# A nanobody interface on a Bacteroidota DUF3471 protein

The target was a DUF3471 domain-containing protein from Bacteroidota, and the sequence used may represent one domain of it. Its site lay mainly on beta strands, where nonpolar side chains were bordered by polar and charged residues. The binder was a 120-residue nanobody (VHH). All structures and binding outcomes reported here were computed, and none was measured.

Target sequence: MPKERIAIKLPVEKLKEYEGEYEISKDLHVIISLKDGELVAAPTGQRTDNLYVEKEDLLFAKSVDIQLAFTRNDKKEIDGFILLQNGAKIPCKKIK

Starting nanobody: EVQLAESGGGLVEPGGSLRLSCAASGRDISDDIVGWGRQAPGKQRELVATIFHDGLLDYVDSVKGRFTISRDNAKNTVYLQMNSLKPEDTAVYYCNAYDFPNGMDLHISWGQGTQVTVSS

Co-folded model of the target and the binder:
Amino acid sequence: MPKERIAIKLPVEKLKEYEGEYEISKDLHVIISLKDGELVAAPTGQRTDNLYVEKEDLLFAKSVDIQLAFTRNDKKEIDGFILLQNGAKIPCKKIK
Amino acid sequence: EVQLAESGGGLVEPGGSLRLSCAASGRDISDDIVGWGRQAPGKQRELVATIFHDGLLDYVDSVKGRFTISRDNAKNTVYLQMNSLKPEDTAVYYCNAYDFPNGMDLHISWGQGTQVTVSS
């Protein structure tokens, strides 16, 4: 059964920090963008999914049971996320 | 889909070593995320060691410094070198390969497993 996660709201300035292109695997990238105040994820050649904020730096999707745990470099800039699903932890680097 | 066949398990004394092999067929796994998991009696399967697509390696804390994952792309094969084995390492060891058939939705394929028994 899907876990029930509760979305919170963040200021647009904070949401913009998550935008970018991230490498999931050799043949799969995802573009995260802000459209009409909402974060969306667009995997390469596939449908977009809405992303929701569970807490600062932790996003989740509702269409599949995944979480994105964002990481930051020494300058506090987002440099990637860890994809979390069913016990797996997959580091995904920000490439743009 | 990918078929995974493990070998190299057996009975070993504490402190001993084993090398597990996982031959893949049906798909070239050279750049895939691959790894090993294990399931001890009465416990849930846990991930043990993983090679990510960029070559980064990850291990569960209980095996760090003792186990080494590697692969031979020419043979389409993944290995797990297990040194300094302990009774708590006793488990069925399974090879795995990752796939993303629907966007970010992860699918893990598993082999049939090979038994490793570490007896005192």

Residues are numbered sequentially along each chain, without an antibody numbering scheme. All mutations were in the nanobody, and each mutant was compared with the best design so far, called the reference. This was initially the starting nanobody.

## CDR3 and CDR2 on the strands

Phenylalanine 100 to valine, combined with aspartate 105 to glutamine, was predicted to impair binding severely. In the reference, Phe100 of CDR3 lay against the target's Ile24, Leu28, Leu83 and Ile90, while Asp105 touched the target's Val64 and hydrogen-bonded to its Gln85. The mutant could not be placed reliably on the target. Valine would cover less of the nonpolar patch, but the two effects could not be separated.

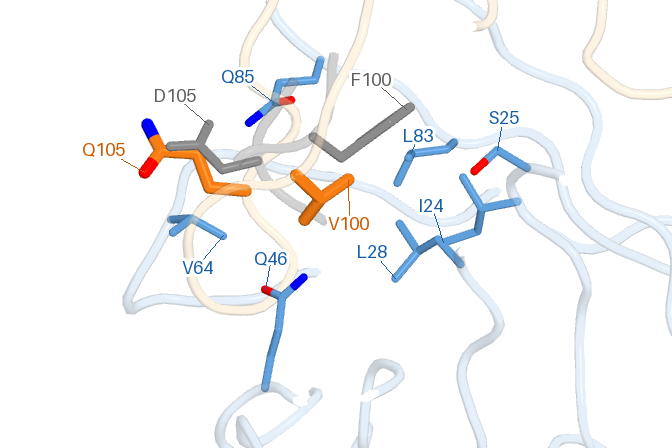
Phenylalanine 100 to valine and aspartate 105 to glutamine near the target's Ile24, Leu28, Val64 and Gln85, with old side chains gray, new ones orange and target residues blue. These views use one predicted model apiece and draw its polar contacts as dashes; the text follows the consensus of the predictions, so the two can differ.

Phenylalanine 100 to leucine, made alone, gave a far poorer predicted binder. Again no dependable complex emerged. Leucine is also hydrophobic, which suggested that the patch needed the size or flat shape of the ring.

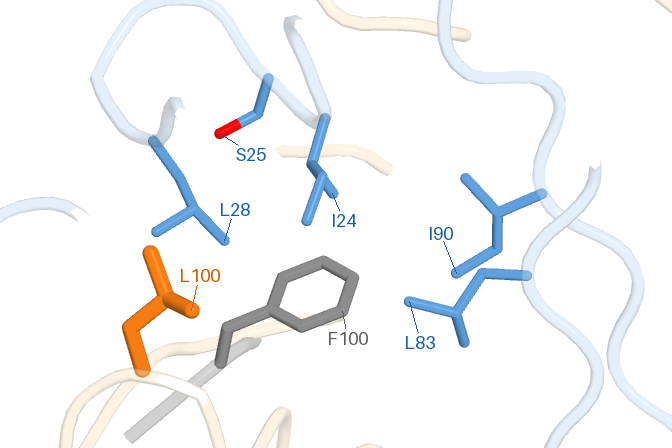
Phenylalanine 100 to leucine beside the target's Ile24, Leu28, Leu83 and Ile90.

With phenylalanine 52 to glutamine and aspartate 105 to arginine, predicted binding was reduced. Phe52 of CDR2 had rested on the target's Ile90 and Pro91, and glutamine traded that packing for a hydrogen bond to the Pro91 backbone. Arg105 still touched the target's Val64 but lost the bond to Gln85. The binder's His53 and Phe100 also parted from the target's Ser25 and Leu83, respectively. The new bond apparently did not repay these losses.

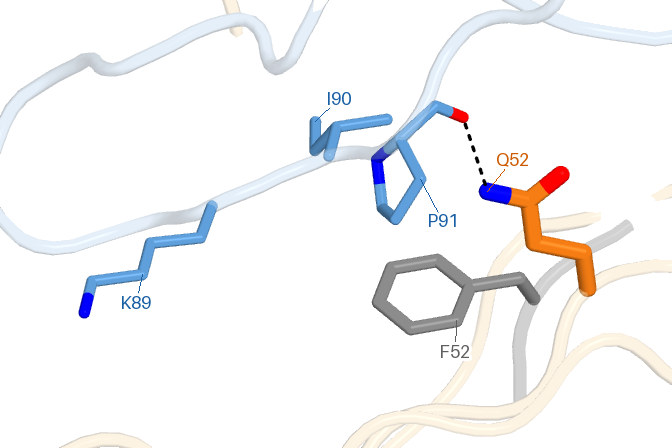
Phenylalanine 52 to glutamine beside the target's Lys89, Ile90 and Pro91.

## The middle of CDR3 and the CDR2 contact

Asparagine 102 to histidine left predicted binding essentially unchanged. Both side chains only grazed the target's Gln46, so there was probably little to gain or lose.

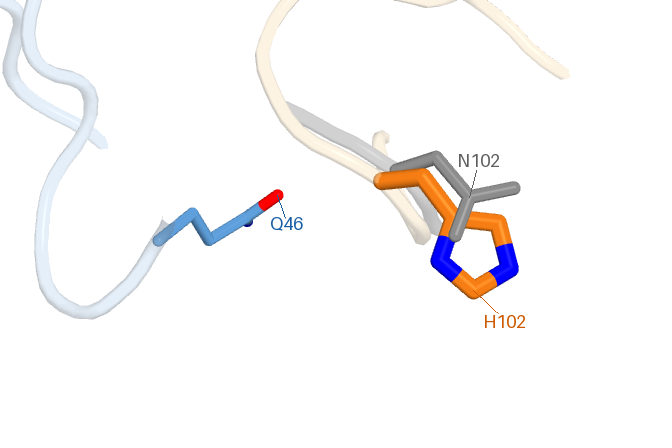
Asparagine 102 to histidine near the target's Gln46.

Asparagine 102 to arginine, together with aspartate 105 to asparagine, was also predicted to make little difference. Arg102 remained at the margin, and Asn105 preserved both the contact with the target's Val64 and the hydrogen bond to Gln85. The binder's His53 gained a contact with the target's Glu23. A negative charge at position 105 thus appeared dispensable.

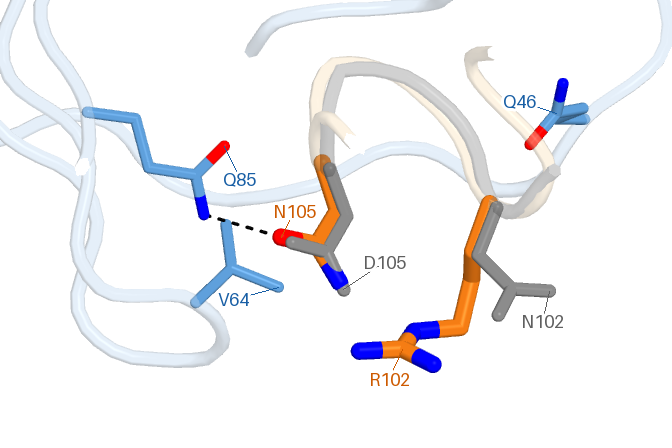
Asparagine 102 to arginine and aspartate 105 to asparagine near the target's Gln46, Val64 and Gln85.

The pairing of aspartate 105 to threonine with leucine 106 to tyrosine was expected to hurt binding badly. Leu106 had packed against the target's Ile90 and formed a backbone hydrogen bond with Gln85, the partner of the binder's Asp105. The mutant had no credible docked arrangement. A bulky tyrosine may have crowded this stretch, although threonine could also have contributed.

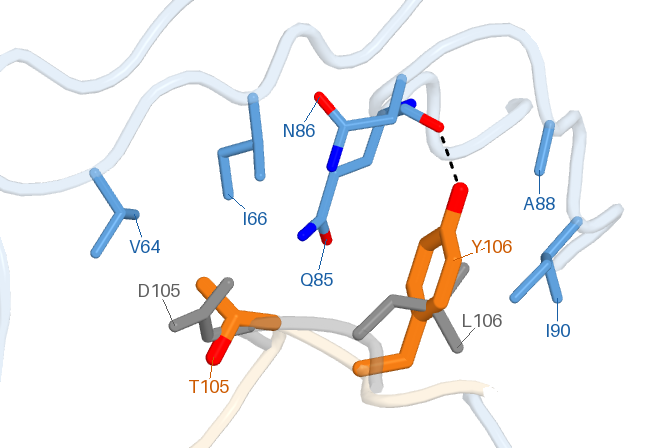
Aspartate 105 to threonine and leucine 106 to tyrosine near the target's Val64, Gln85 and Ile90.

Phenylalanine 52 to tryptophan was predicted to impair binding. The larger ring met the same target residues, Ile90 and Pro91, so the contacts did not explain the decline.

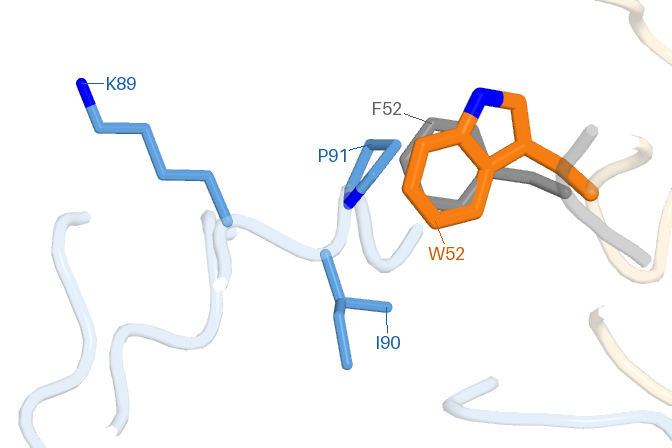
Phenylalanine 52 to tryptophan beside the target's Lys89, Ile90 and Pro91.

Glycine 103 to histidine with leucine 106 to valine produced a poorer predicted binder. His103 lay against the target's Pro43 and Gln46, but the backbone hydrogen bond from Gly103 to Gln46 was gone. Val106 kept its backbone bond to the target's Gln85 and touched Leu83, Gln85 and Ile90, while the binder's Phe100 lost Leu83. The loop may have relied on a conformation that suits glycine, though neither mutation was tested alone.

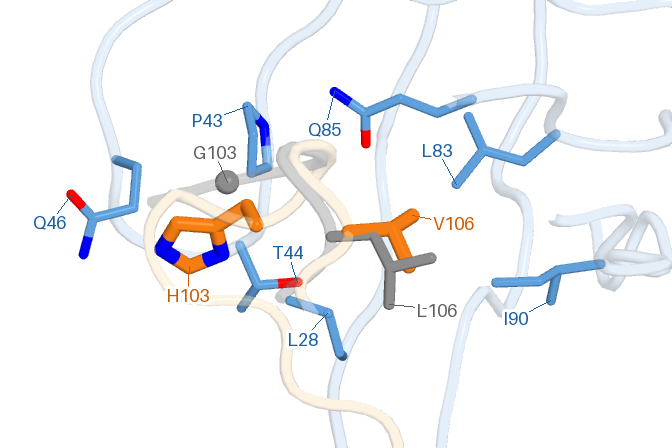
Glycine 103 to histidine and leucine 106 to valine near the target's Pro43, Gln46, Leu83, Gln85 and Ile90.

After asparagine 102 to glutamine, predicted binding was about the same. The longer amide still only brushed the target's Gln46, consistent with a peripheral position that tolerated varied polar residues.

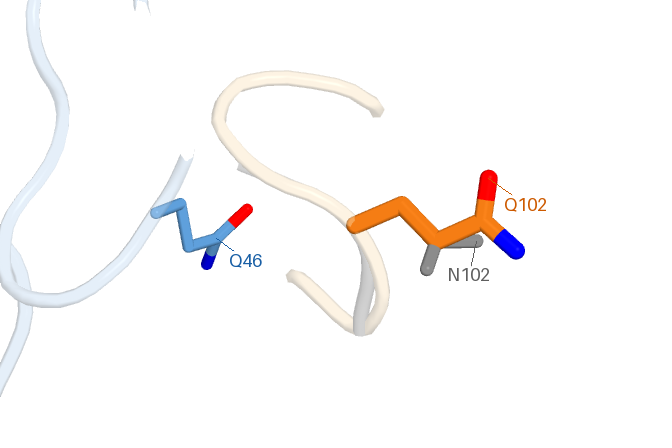
Asparagine 102 to glutamine near the target's Gln46.

## The nonpolar contacts and the CDR1 edge

Predicted binding was sharply reduced by phenylalanine 52 to tyrosine plus methionine 104 to alanine. Met104 of CDR3 had reached the target's Val30 and Ile66, which alanine would probably be too short to do. Tyrosine added a hydroxyl to the ring beside the target's Ile90 and Pro91. No trustworthy complex was obtained, and the share of each mutation remained unknown.

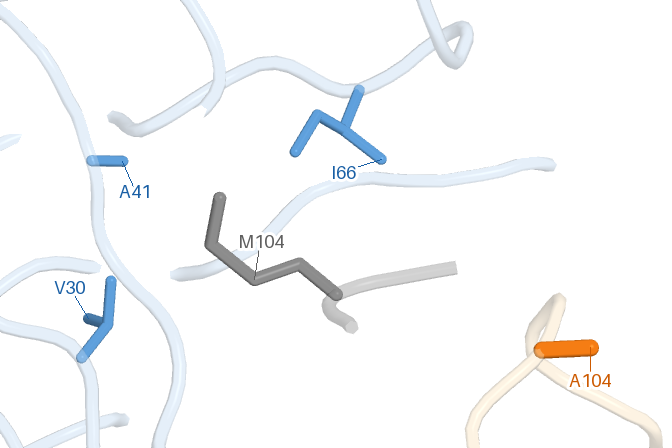
Methionine 104 to alanine near the target's Val30, Ala41 and Ile66, with the mutant laid onto the earlier design's pose.

Phenylalanine 52 to valine with phenylalanine 100 to leucine was expected to hurt greatly. Both rings flanking the target's Ile90 were removed, and the binding mode became uncertain. Because Leu100 alone had been similarly damaging, this mutant said little about Val52.

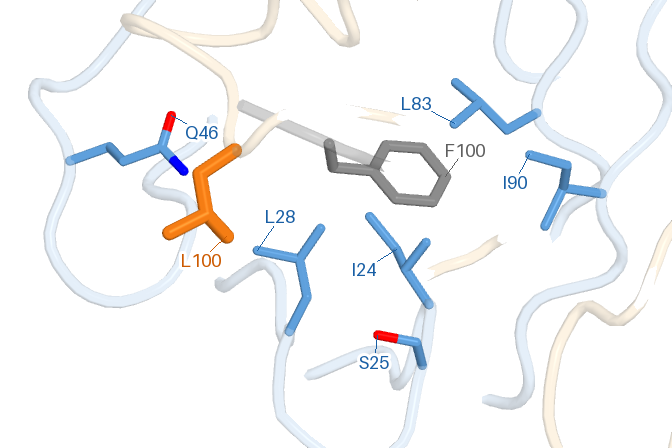
Phenylalanine 100 to leucine beside the target's Ile24, Leu28, Leu83 and Ile90.

Glycine 103 to glutamine and methionine 104 to aspartate together made a much poorer predicted binder. It lacked a well-defined position on the target. Placing a carboxylate against the target's Val30 and Ile66 would be costly, and replacing glycine may have disturbed the backbone bond to Gln46.

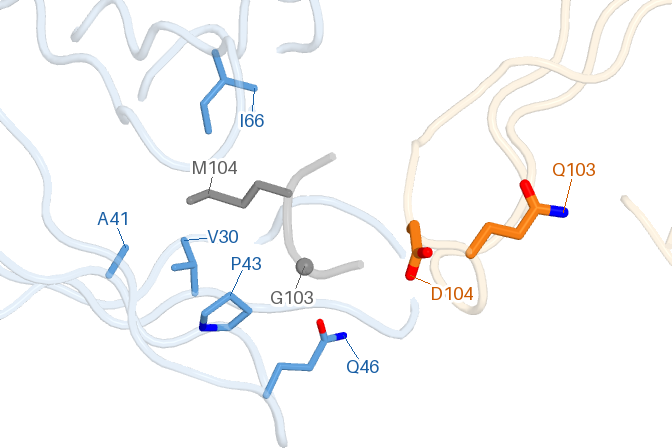
Glycine 103 to glutamine and methionine 104 to aspartate near the target's Val30, Gln46 and Ile66, with the mutant laid onto the earlier design's pose.

Aspartate 31 to histidine had no clear effect on predicted binding. Asp31 of CDR1 had formed a salt bridge with the target's Lys26, which histidine scarcely reached, and the binder's Phe100 also lost the target's Leu83. The salt bridge seemed to contribute little, as is common for exposed ion pairs. The starting nanobody remained the reference.

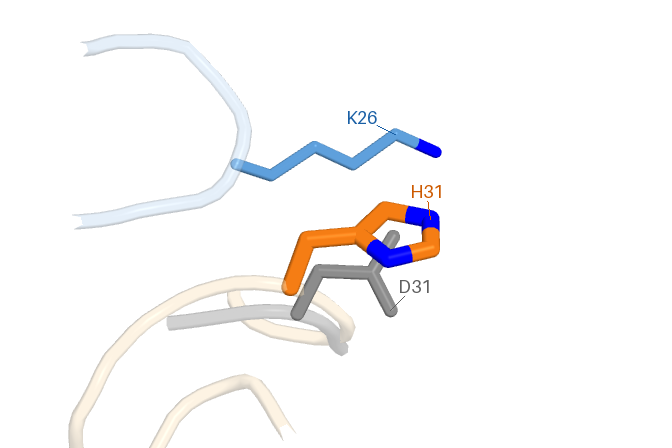
Aspartate 31 to histidine near the target's Lys26.

## The face of the sheet and its rim

Methionine 104 to tryptophan was predicted to improve binding. The indole kept methionine's contacts with the target's Val30 and Ile66, extended to Ile24, Ala41, Pro43, Leu51 and Leu68, and hydrogen-bonded to Asp49. It appeared to fill a hydrophobic pocket that methionine had only partly occupied, with a partner for its ring NH. Elsewhere, the binder's His53 bonded to the target's Glu23 and its Tyr98 reached the target's Ala88, while its Phe100 lost Leu83. This mutant became the reference.

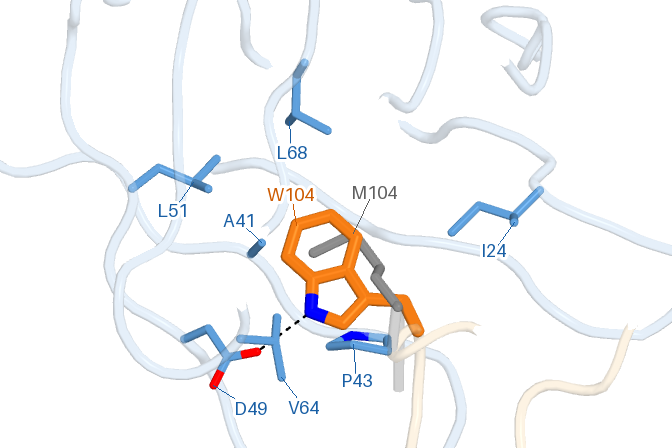
Methionine 104 to tryptophan among the target's Ile24, Ala41, Pro43, Asp49, Leu51 and Leu68.

Tryptophan 104 to arginine was expected to hurt binding severely. Arginine formed a salt bridge with the target's Asp49, a hydrogen bond to its Arg47 backbone and a backbone bond to its Gln85, but the nonpolar packing disappeared. The binder's Asp105 lost the target's Val64 and Gln85, and framework Leu47 left the target's Ala88. Polar bonds apparently could not substitute for filling the pocket, so Trp104 was retained.

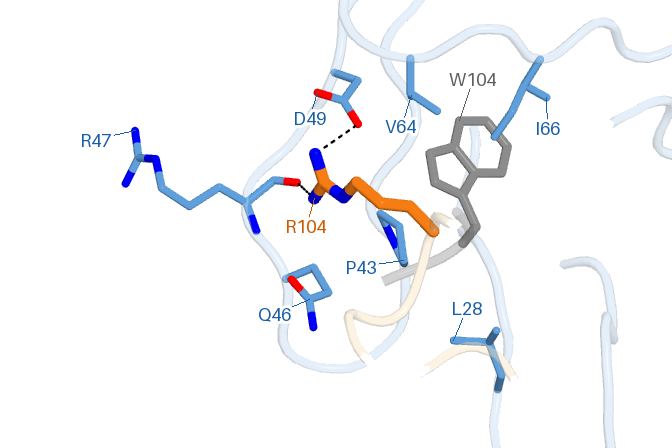
Tryptophan 104 to arginine near the target's Pro43, Arg47, Asp49 and Ile66.

Tyrosine 98 to valine with phenylalanine 100 to threonine gave a far poorer predicted binder. In the reference, Tyr98 covered the target's Ala88 and Ile90, and Phe100 its Ile24, Leu28 and Ile90. With short branched side chains replacing both rings, no convincing complex formed, even with Trp104 present. The result fitted the earlier sensitivity of position 100 but did not isolate Tyr98.

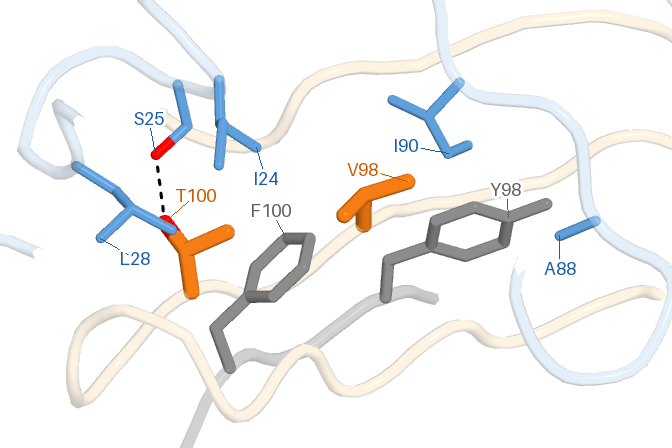
Tyrosine 98 to valine and phenylalanine 100 to threonine near the target's Ile24, Leu28, Ala88 and Ile90.

With phenylalanine 52 to lysine and aspartate 105 to serine, predicted binding was improved. Lys52 gave up the ring's contact with the target's Lys89, kept Ile90 and Pro91, and hydrogen-bonded to the backbones of Glu23, Ile24 and Pro91. Its long chain plausibly preserved the packing that glutamine had lost, while its amine reached backbone carbonyls. Ser105 lost the bond to the target's Gln85 and made only faint contact there and with Val64.

The binder's Ile33 and Leu56 gained the target's Ser25 and Lys93, respectively, although its Phe100 lost Ile90 and its Asp54 came close to the like-charged Glu23 of the target. Neither mutation could be credited alone, and both were carried into the new reference.

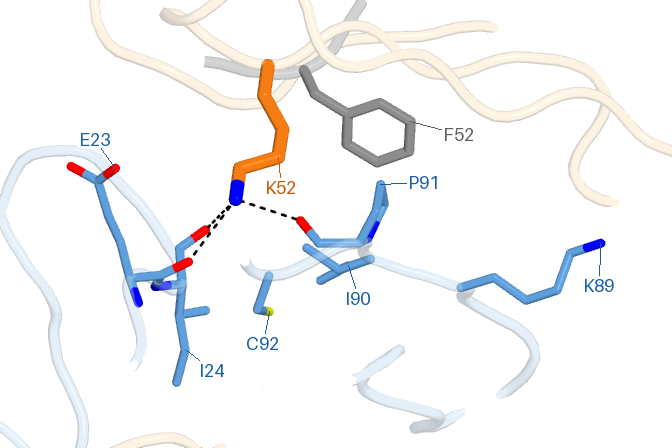
Phenylalanine 52 to lysine near the target's Glu23, Ile24, Ile90 and Pro91.

Phenylalanine 100 to proline was predicted to impair binding greatly. Phe100 had still covered the target's Ile24 and Leu28, whereas proline made no stable contact. The binder's Pro101 moved against Leu28, and its Trp104 lost Ile24. The ring may therefore have helped to seat the surrounding loop, which proline could also have distorted.

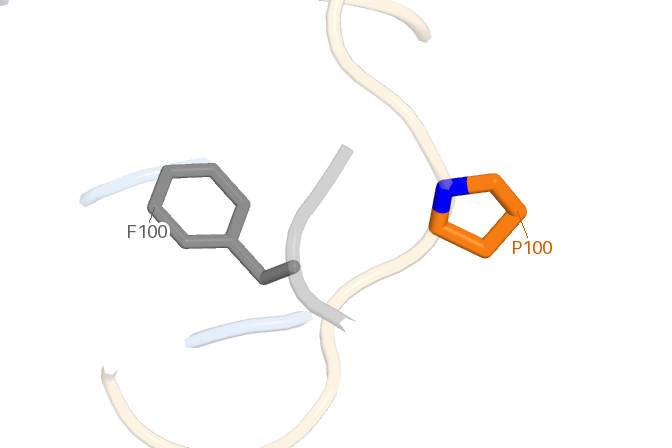
Phenylalanine 100 to proline, with the old binder laid onto the new pose and no target residue drawn.

## The interface as a whole

The best design carried methionine 104 to tryptophan, phenylalanine 52 to lysine and aspartate 105 to serine. It was a better predicted binder than the starting nanobody, and its modelled interface was of moderate confidence.

Final nanobody: EVQLAESGGGLVEPGGSLRLSCAASGRDISDDIVGWGRQAPGKQRELVATIKHDGLLDYVDSVKGRFTISRDNAKNTVYLQMNSLKPEDTAVYYCNAYDFPNGWSLHISWGQGTQVTVSS

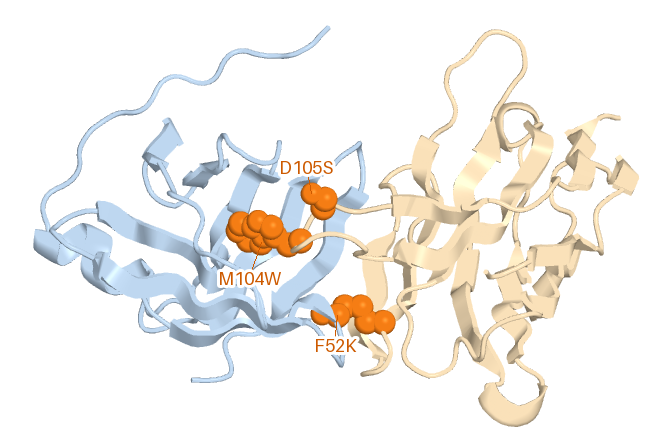
The whole final complex, with the target pale blue, the binder pale orange and side chains that differ from the start shown as orange spheres.

The predictions favored two aromatic anchors in CDR3: tryptophan at 104, filling the target's pocket around Val30, Ile66 and Leu68 and bonding to Asp49, and phenylalanine at 100, covering the target's Ile24 and Leu28. At binder position 52 they favored lysine, tested only alongside Ser105, which combined packing on the target's Ile90 and Pro91 with backbone hydrogen bonds. The binder's Tyr98, Gly103 and Leu106 seemed worth keeping, although they were changed only in double mutants. Positions 31 and 102 tolerated the polar replacements tried, and 105 did not require a charge. The predictions argued against smaller side chains at 100, small or charged ones at 104, and tryptophan at 52.